Target sequence: MTQLVQAAMRLTEPPRPPLRPARPAATRRRASPVEIEGVGDLPTTLARCCAPLRPQPIDGYLTLGRGVTVHRSDCAGFQRMSALKPDRVLKVEWSSAESGALAVELAVSAYDRRGLLRDLTDVLAVERLSIDAASSRTDHDVGIAYFDLSVAVDDLEQLARVLRRLAGVPNVIEARRRR

Starting binder sequence: DDLEFTVGADAIMVLILFHGYGSRPETWRDPEVRRGFRADLERYLATVEDPARAERARRAYREIVAQIDRALA

Predicted complex (target, then binder):
């Protein structure tokens, strides 16, 4: 009965507009979000181990044949590599020009309820964020739903706002960045 | 046992529609839930201009239904 009533009510609601696609990092490369001092044309890639976000302090590490990998200055792996081969360290800074949004993984756990995923995605829509991918799983023994959301954010401040708003959604236990 | 899905950007709305009915496999034994989900998909697809995006959404729908069917078997 309850499931049938909920289904009937949904049939009478207009469909929501589709979420905007996230920027397609895999299909198009925008101008680099990072500038290398004295050398502007080397390819740069943000390190996955520390996932730097503007305006965190950053440094570059040159890998022969691969270009420059950009790490947080406090990244333990980078600090170890820079100690072993300091001549590969390059000064880099966040570009002052508009840079592409950076992909982050958000992990949300919540006591399961109908409409939970829609409420989570509405938070992202308020921030004008697009979702690249979503995963969902529910542990029915304990009644906890787990959502992983891949989103593109512009900077650390936007990420912090998003996480605070996600944590405020009813039934949410935790909202955090996974890496 | 537990339903688990991963969808790309073009299929987020399909996953949202699924979670609107709930994730418990027992809910999906009800043919009216099944019909409602199908009808919701078709209404959403009517708003999708790009045929490639619509096809990716349909593919996600089919995978969700297939996983539900396996869970209920």
């Amino acid at each position: 009965m309850t499931q049938l009533v909920q289904a009937a009510m949904r049939l009478t609601e207009p469909p929501r507009p589709p979420l905007r696609p996230a920027r397609p990092a895999a299909t198009r490369r925008r101008a680099s979000p990072v500038e290398i001092e004295g050398v502007g044309d080397l390819p740069t890639t943000l390190a996955r181990c520390c996932a730097p976000l503007r305006p965190q302090p950053i440094d570059g590490y040159l890998t022969l044949g691969r270009g420059v990998t950009v790490h947080r200055s406090d990244c333990a792996g980078f600090q170890r590599m820079s100690a072993l081969k300091p001549d590969r360290v390059l000064k880099v800074e966040w570009s002052s020009a508009e840079s592409g949004a950076l992909a982050v993984e958000l992990a949300v756990s919540a006591y399961d309820r109908r409409g939970l995923l829609r409420d989570l995605t509405d938070v992202l829509a308020v921030e004008r964020l697009s979702i690249d991918a979503a995963s969902s799983r529910t542990d029915h023994d304990v009644g906890i739903a787990y959502f992983d959301l891949s989103v593109a954010v512009d900077d650390l401040e936007q990420l912090a706002r998003v996480l605070r708003r996600l944590a405020g959604v009813p039934n949410v236990i935790e909202a955090r960045r996974r890496r | 046992d537990d339903l688990e899905f991963t969808v790309g950007a073009d299929a987020i709305m399909v996953l949202i529609l699924f979670h609107g009915y709930g994730s418990r496999p027992e809910t999906w034994r009800d043919p009216e839930v099944r019909r409602g989900f199908r009808a919701d998909l078709e209404r959403y697809l009517a708003t999708v201009e790009d045929p490639a995006r619509a096809e990716r959404a349909r593919r996600a729908y089919r995978e969700i239904v297939a996983q539900i069917d396996r869970a209920l078997a």

The target sequence comes from a gammaproteobacterial bifunctional (p)ppGpp synthetase/guanosine-3',5'-bis(diphosphate) 3'-pyrophosphohydrolase, and the binder is a 73-residue miniprotein. At the start, the binder's first strand pairs with the target strand that runs from Asp132 through Ser136. Its first helix lies against target Leu117, Arg118 and Thr121, and the loop that follows reaches target Asp112, Thr138 and His140.

All structures and outcomes here are computed, so each verdict describes predicted interface quality, untested by experiment. Every trial makes substitutions in the binder and is compared with the best design so far, which is replaced only if the variant ranks higher.

## Trial 1: positions 2 and 9

Loop residue Asp2 sits near the like charge of target Asp139, while Ala9 rests on target Asp132 and shares a backbone hydrogen bond with it. What does Asp2→Asn + Ala9→Val do?

Prediction: The pair ranks far lower, and the binder can no longer be placed with confidence. Branched valine might crowd the end of the strand pairing, but neither substitution can be blamed separately.

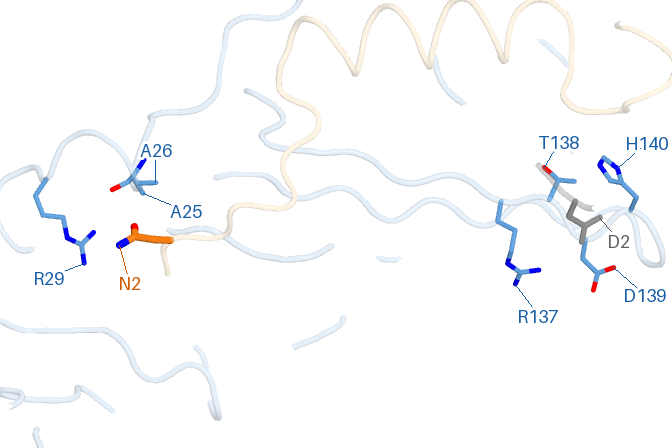
Asp2→Asn laid onto the earlier pose near target Arg137, Thr138 and Asp139, with the old side chain gray, the new one orange and target residues blue. These views use one predicted model apiece and draw its polar contacts as dashes; the text counts only contacts that most of the models share.

## Trial 2: position 36

Gly36, in the third helix, makes no lasting contact with the target. How does Gly36→Ala fare?

Prediction: It is inferior by the score. Alanine usually suits a helix, and it makes no lasting target contact either, so the contacts leave this result unexplained.

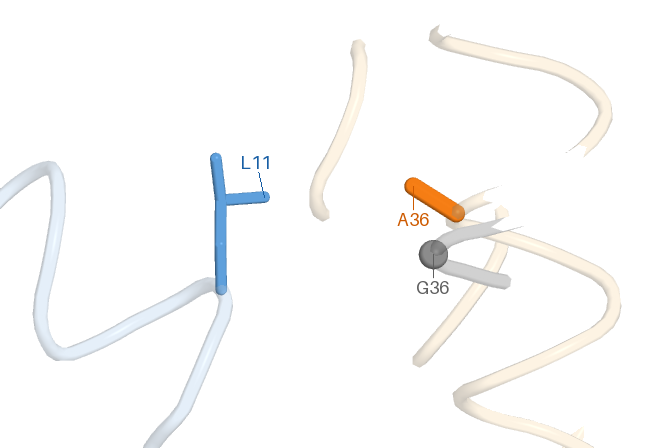
Gly36→Ala with target Leu11.

## Trial 3: position 23

Loop residue Ser23 hydrogen-bonds to target Asp112 and Thr138. What follows from Ser23→Lys?

Prediction: The substitution is predicted to be very harmful, leaving no reliable pose. Lysine could in principle pair with an aspartate, but it is probably too long to replace serine's close hydrogen bonds.

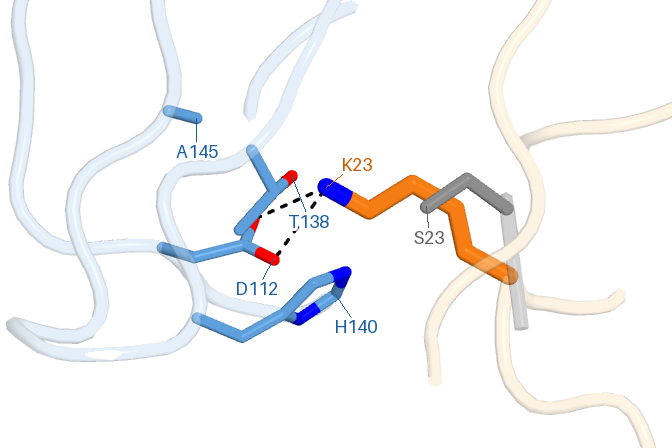
Ser23→Lys with target Asp112, Thr138 and His140.

## Trial 4: position 20

Gly20, in the first helix, only grazes target Arg114. What is the effect of Gly20→Ser?

Prediction: The variant ranks lower. Serine brushes target Arg114 and Gly115, and the pose shifts so that binder Met13 and Ile16 meet target Leu11. Serine may be too short to gain a useful partner of its own.

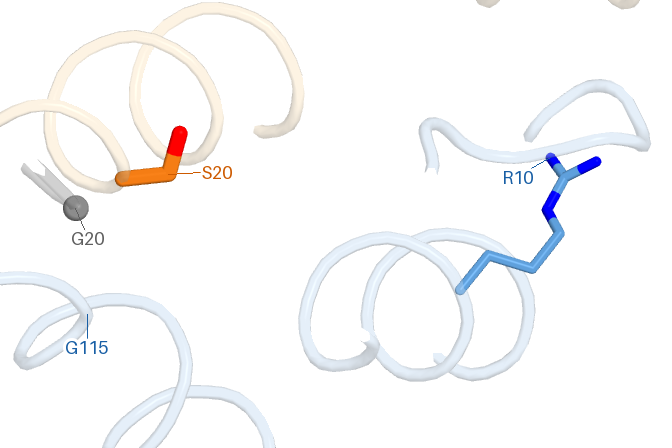
Gly20→Ser with target Arg10 and Gly115.

## Trial 5: position 40

Asp40, in the third helix, has no consistent target partner. How does Asp40→Phe compare?

Prediction: It is predicted to be harmful. The ring lies against target Thr12 and Pro14, and binder Leu15 reaches target Ala134 in a shifted pose. These added contacts may not repay the lost charge or the repositioning.

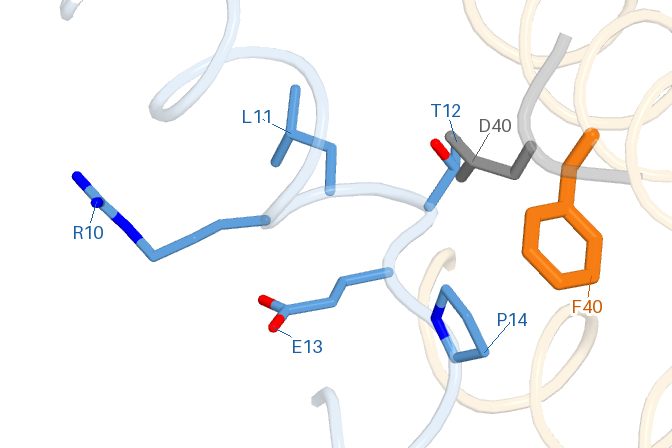
Asp40→Phe with target Arg10, Thr12 and Pro14.

## Trial 6: position 19

His19, in the first helix, nestles against target Leu117, Ser136 and Phe147 and hydrogen-bonds to Ser136. What happens with His19→Asp?

Prediction: The variant is inferior by the score. As the pose shifts, aspartate hydrogen-bonds to the target backbone at Gly115, Leu116 and Leu117, and binder Leu15 meets target Ala134. Position 19 still touches target Leu117 but gives up Ser136 and Phe147, suggesting that a ring linking the target's helix and sheet is worth more than the new bonds.

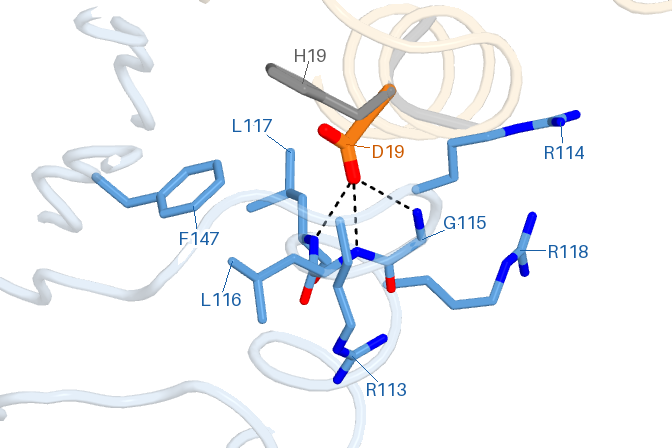
His19→Asp with target Gly115, Leu116, Leu117 and Phe147.

## Trial 7: position 8

Gly8, in the binder's first strand, lightly touches target Asp132 and Ala133. Where does Gly8→Met rank?

Prediction: It ranks far lower, with no dependable placement of the binder. The strand may need glycine's backbone freedom here, or may lack room for a long side chain.

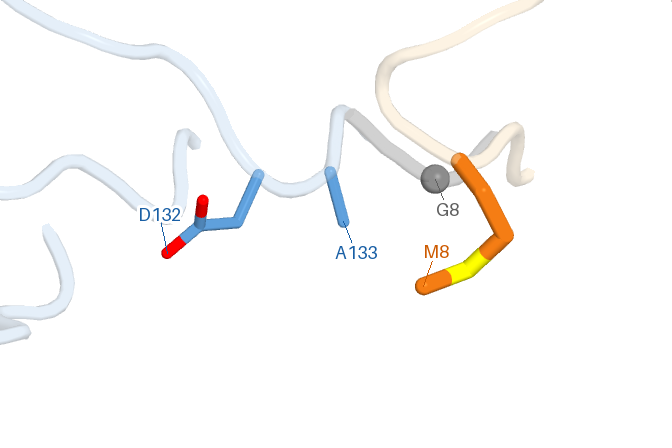
Gly8→Met with target Asp132 and Ala133.

## Trial 8: position 24

Loop residue Arg24 leans on target His140. What does Arg24→Asp do?

Prediction: It is predicted to be helpful and is carried forward. Aspartate scarcely touches target His140, so added contact does not explain the gain. Trading a positive charge for a negative one may suit this arginine-rich target.

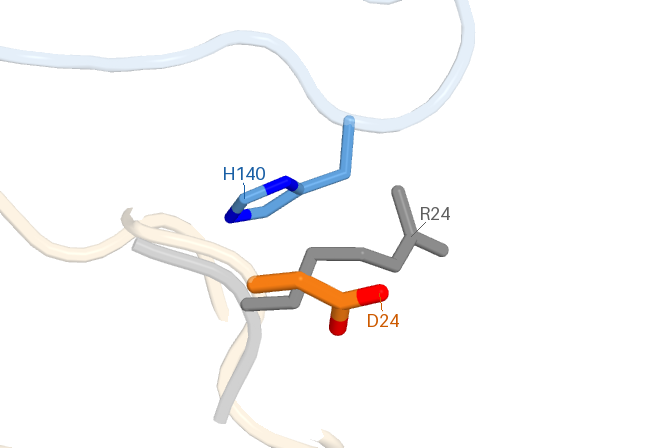
Arg24→Asp with target His140.

## Trial 9: position 15

Leu15, in the first helix, sits against target Leu117. How does Leu15→Met fare?

Prediction: The variant is greatly inferior by the score. Methionine keeps target Leu117 and extends to Ala134, Ser135 and Ser136, but binder Ile12 loses its packing on target Ala133, as does binder His19 on target Ser136. The longer side chain seems to displace its neighbors.

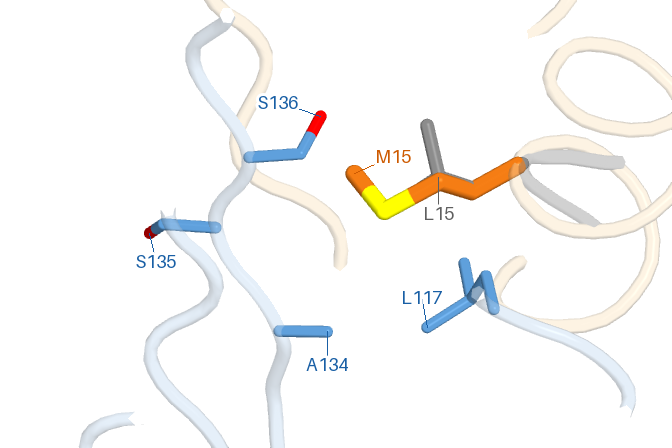
Leu15→Met, with the old binder laid onto the new pose, beside target Leu117, Ala134, Ser135 and Ser136.

## Trial 10: position 5

Strand residue Phe5 shares a backbone hydrogen bond with target Ser136. What follows from Phe5→Met?

Prediction: It is predicted to be very harmful, and no trustworthy pose emerges. Methionine could form the same backbone bond, so the large hydrophobic ring may be what holds the strand in position.

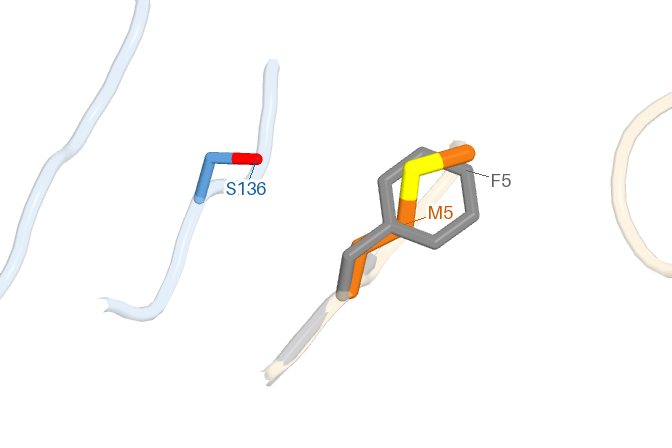
Phe5→Met laid onto the earlier pose, with target Ser136.

## Trial 11: position 20

In the best design so far, the backbone of Gly20 hydrogen-bonds to target Arg114. What is the effect of Gly20→Glu?

Prediction: The variant ranks higher, and the substitution is kept. Glutamate forms a salt bridge with target Arg118 in place of that bond. It probably helps by reaching a partner that the shorter serine does not.

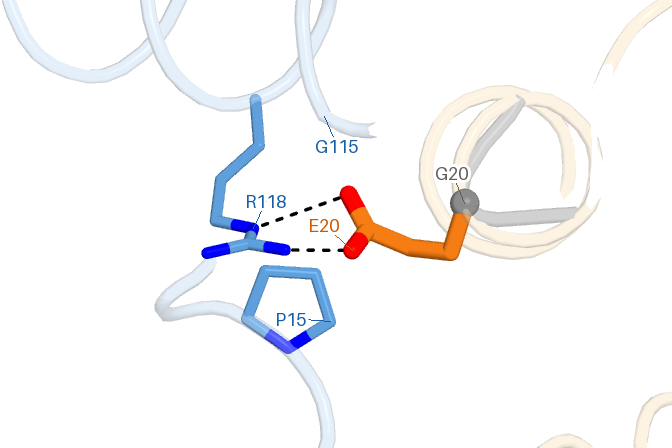
Gly20→Glu, with the old binder laid onto the new pose, beside target Pro15, Gly115 and Arg118.

## Trial 12: position 3

Loop residue Leu3 skims target Ser136, Arg137, Thr138 and His140. How does Leu3→Ile compare?

Prediction: It ranks much lower. Isoleucine loses only the faint contact with target His140, which hardly explains so large a drop. Branching next to the backbone might disturb the approach to the strand.

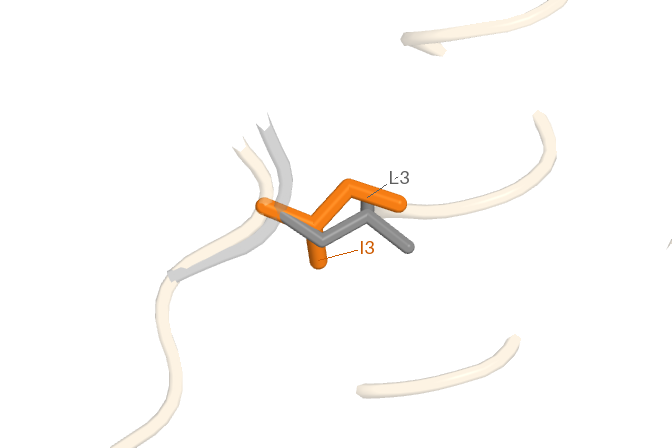
Leu3→Ile, with no target residue close enough to be drawn.

## Trial 13: positions 13 and 65

Neither Met13 in the first helix nor Val65 in the fourth holds a steady contact with the target. What happens with Met13→Glu + Val65→Leu?

Prediction: The pair is superior by the score, and both are carried forward. Glu13 forms a salt bridge with target Arg118, while Leu65 stays out of the interface. The pose shifts, bringing binder Tyr21 against target Arg10. The salt bridge is a plausible contributor, but neither substitution is tested alone.

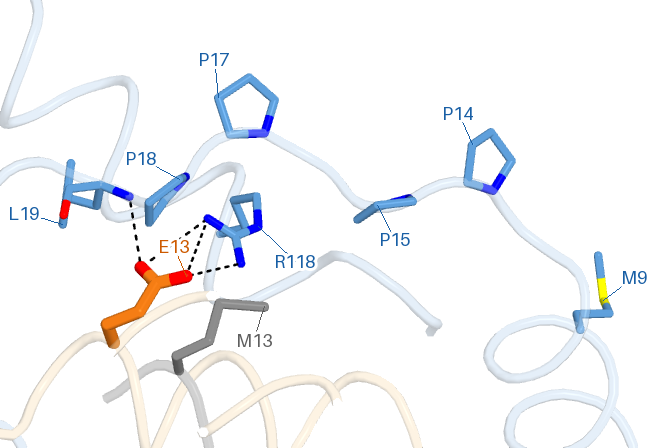
Met13→Glu with target Pro18, Leu19 and Arg118.

## Trial 14: positions 7 and 44

Strand residue Val7 shares a backbone hydrogen bond with target Ala134, and Tyr44, in the third helix, rests on target Pro18. How does Val7→Ile + Tyr44→Phe fare?

Prediction: Together they are predicted to be very harmful. Ile7 keeps the backbone bond, while Phe44 only brushes target Pro18. The weaker proline contact or extra bulk in the strand could be responsible, and this trial cannot separate them.

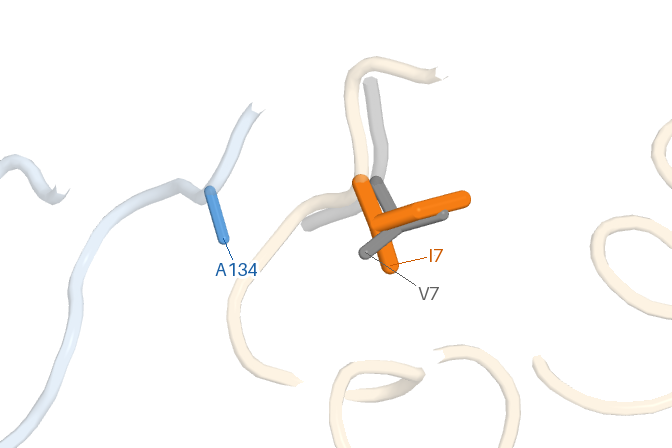
Val7→Ile with target Ala134.

## Trial 15: position 27

Thr27, in the second helix, grazes target Gln3, Leu4 and Ala7. What does Thr27→Ile do?

Prediction: It is predicted to be harmless, ranking about the same, and is not kept. Isoleucine sits more snugly against all three target residues, which suggests that extra packing here adds little.

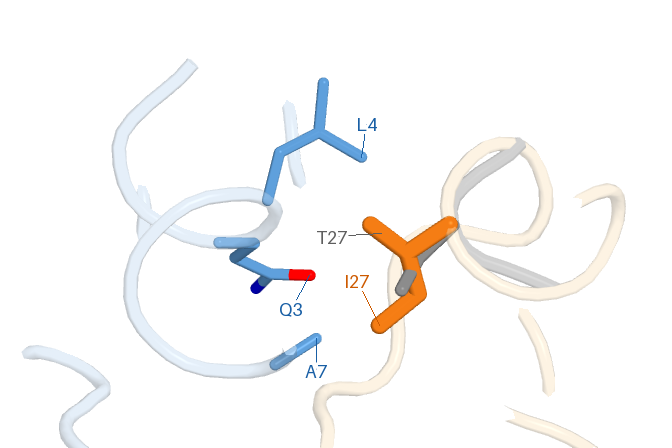
Thr27→Ile with target Gln3, Leu4 and Ala7.

## Trial 16: position 20

In the best design so far, Glu20 lies against target Arg10. Where does Glu20→Tyr rank?

Prediction: It ranks about level, so glutamate stays. Tyrosine rests on target Arg16, Pro17 and Arg114. In the shifted pose, binder Glu13 hydrogen-bonds to the backbone of target Arg20 and binder Leu17 meets target Leu19, while binder Tyr21 leaves target Arg10. The gains and losses appear to balance, so a negative charge seems dispensable here once Glu13 is present.

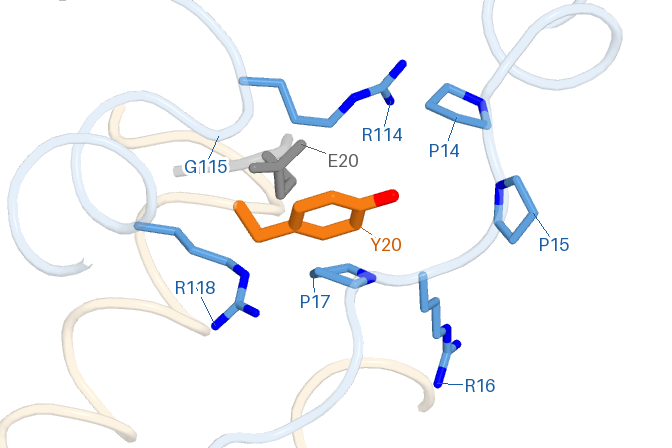
Glu20→Tyr with target Arg16, Pro17, Arg114 and Arg118.

## Trial 17: position 15

Leu15 now touches both Leu117 and Ala134 of the target. What follows from Leu15→Phe?

Prediction: The variant is inferior by the score. Phenylalanine also reaches target Ser135 and Ser136, and the pose shifts. Binder Thr6 trades its hydrogen bond to target Ser135 for simple packing, and binder His19 stops packing against target Ser136. Binder Asp24 gains contact with target His140, but binder Ser23 loses its backbone bond to that residue. Like methionine, the ring seems to crowd a space that fits leucine.

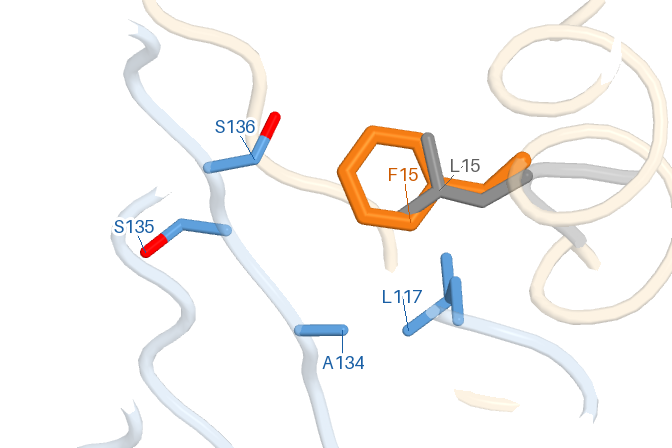
Leu15→Phe with target Leu117, Ala134, Ser135 and Ser136.

## Trial 18: position 5

Phe5 still pairs with target Ser136 through the backbone. What is the effect of Phe5→His?

Prediction: It ranks far lower, and the binder's placement becomes uncertain. Neither a smaller polar ring nor a flexible methionine stands in for phenylalanine, which suggests that both shape and hydrophobicity matter.

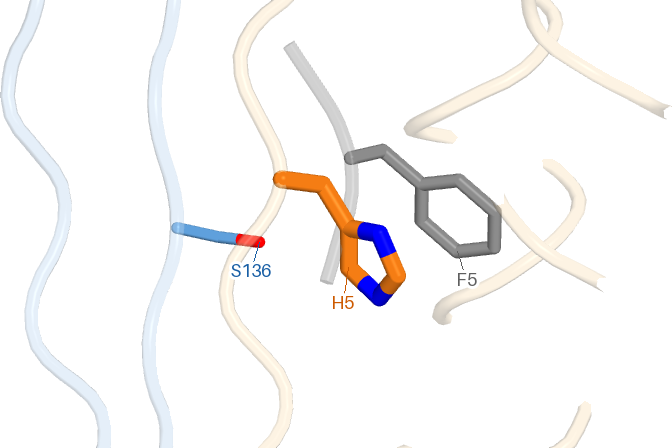
Phe5→His with target Ser136.

## The resulting design

The best design overall carries Met13→Glu + Gly20→Glu + Arg24→Asp + Val65→Leu. It ranks far higher than the starting binder, and its interface is predicted with confidence.

Final binder sequence: DDLEFTVGADAIEVLILFHEYGSDPETWRDPEVRRGFRADLERYLATVEDPARAERARRAYREILAQIDRALA

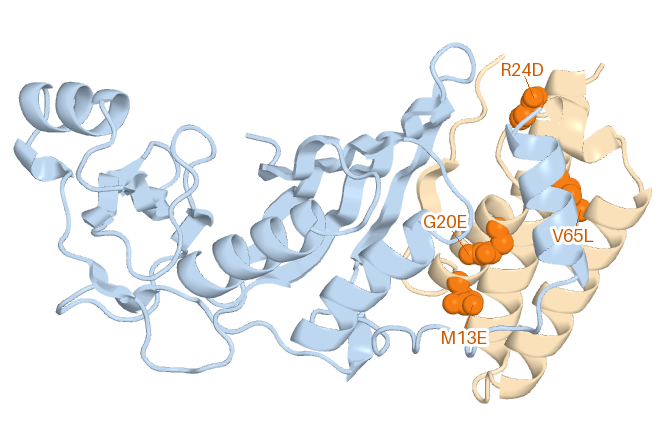
The final complex, with the target pale blue, the binder pale orange and the side chains that differ from the start shown as orange spheres.

## What this target wants

The predictions favor an intact strand pairing, with binder Phe5, Val7 and Ala9 bonded through the backbone to target Ser136, Ala134 and Asp132, and binder Thr6 bonded to target Ser135. They favor keeping leucine at binder position 3, phenylalanine at 5 and glycine at 8.

In the first helix, they favor aliphatic side chains, with binder Ile12 on target Ile131 and binder Leu15 and Ile16 on target Leu117. Binder His19 links target Leu117, Ser136 and Phe147. Position 23, in the following loop, suits a small hydrogen-bonding residue next to target Thr138, and binder Tyr44 covers target Pro18.

Around this core, the predictions favor acidic residues. In the final model, binder Asp2, Glu13 and Asp40 form salt bridges with target Arg137, Arg118 and Arg10, respectively, though the value of each bridge is not isolated. Aspartate is preferred to arginine at binder position 24, and glutamate or tyrosine serves at 20.

The predictions disfavor methionine or phenylalanine at binder position 15, aspartate at 19, serine at 20, lysine at 23, alanine at 36 and phenylalanine at 40. Added contact alone is a poor guide, especially when it costs neighboring residues theirs.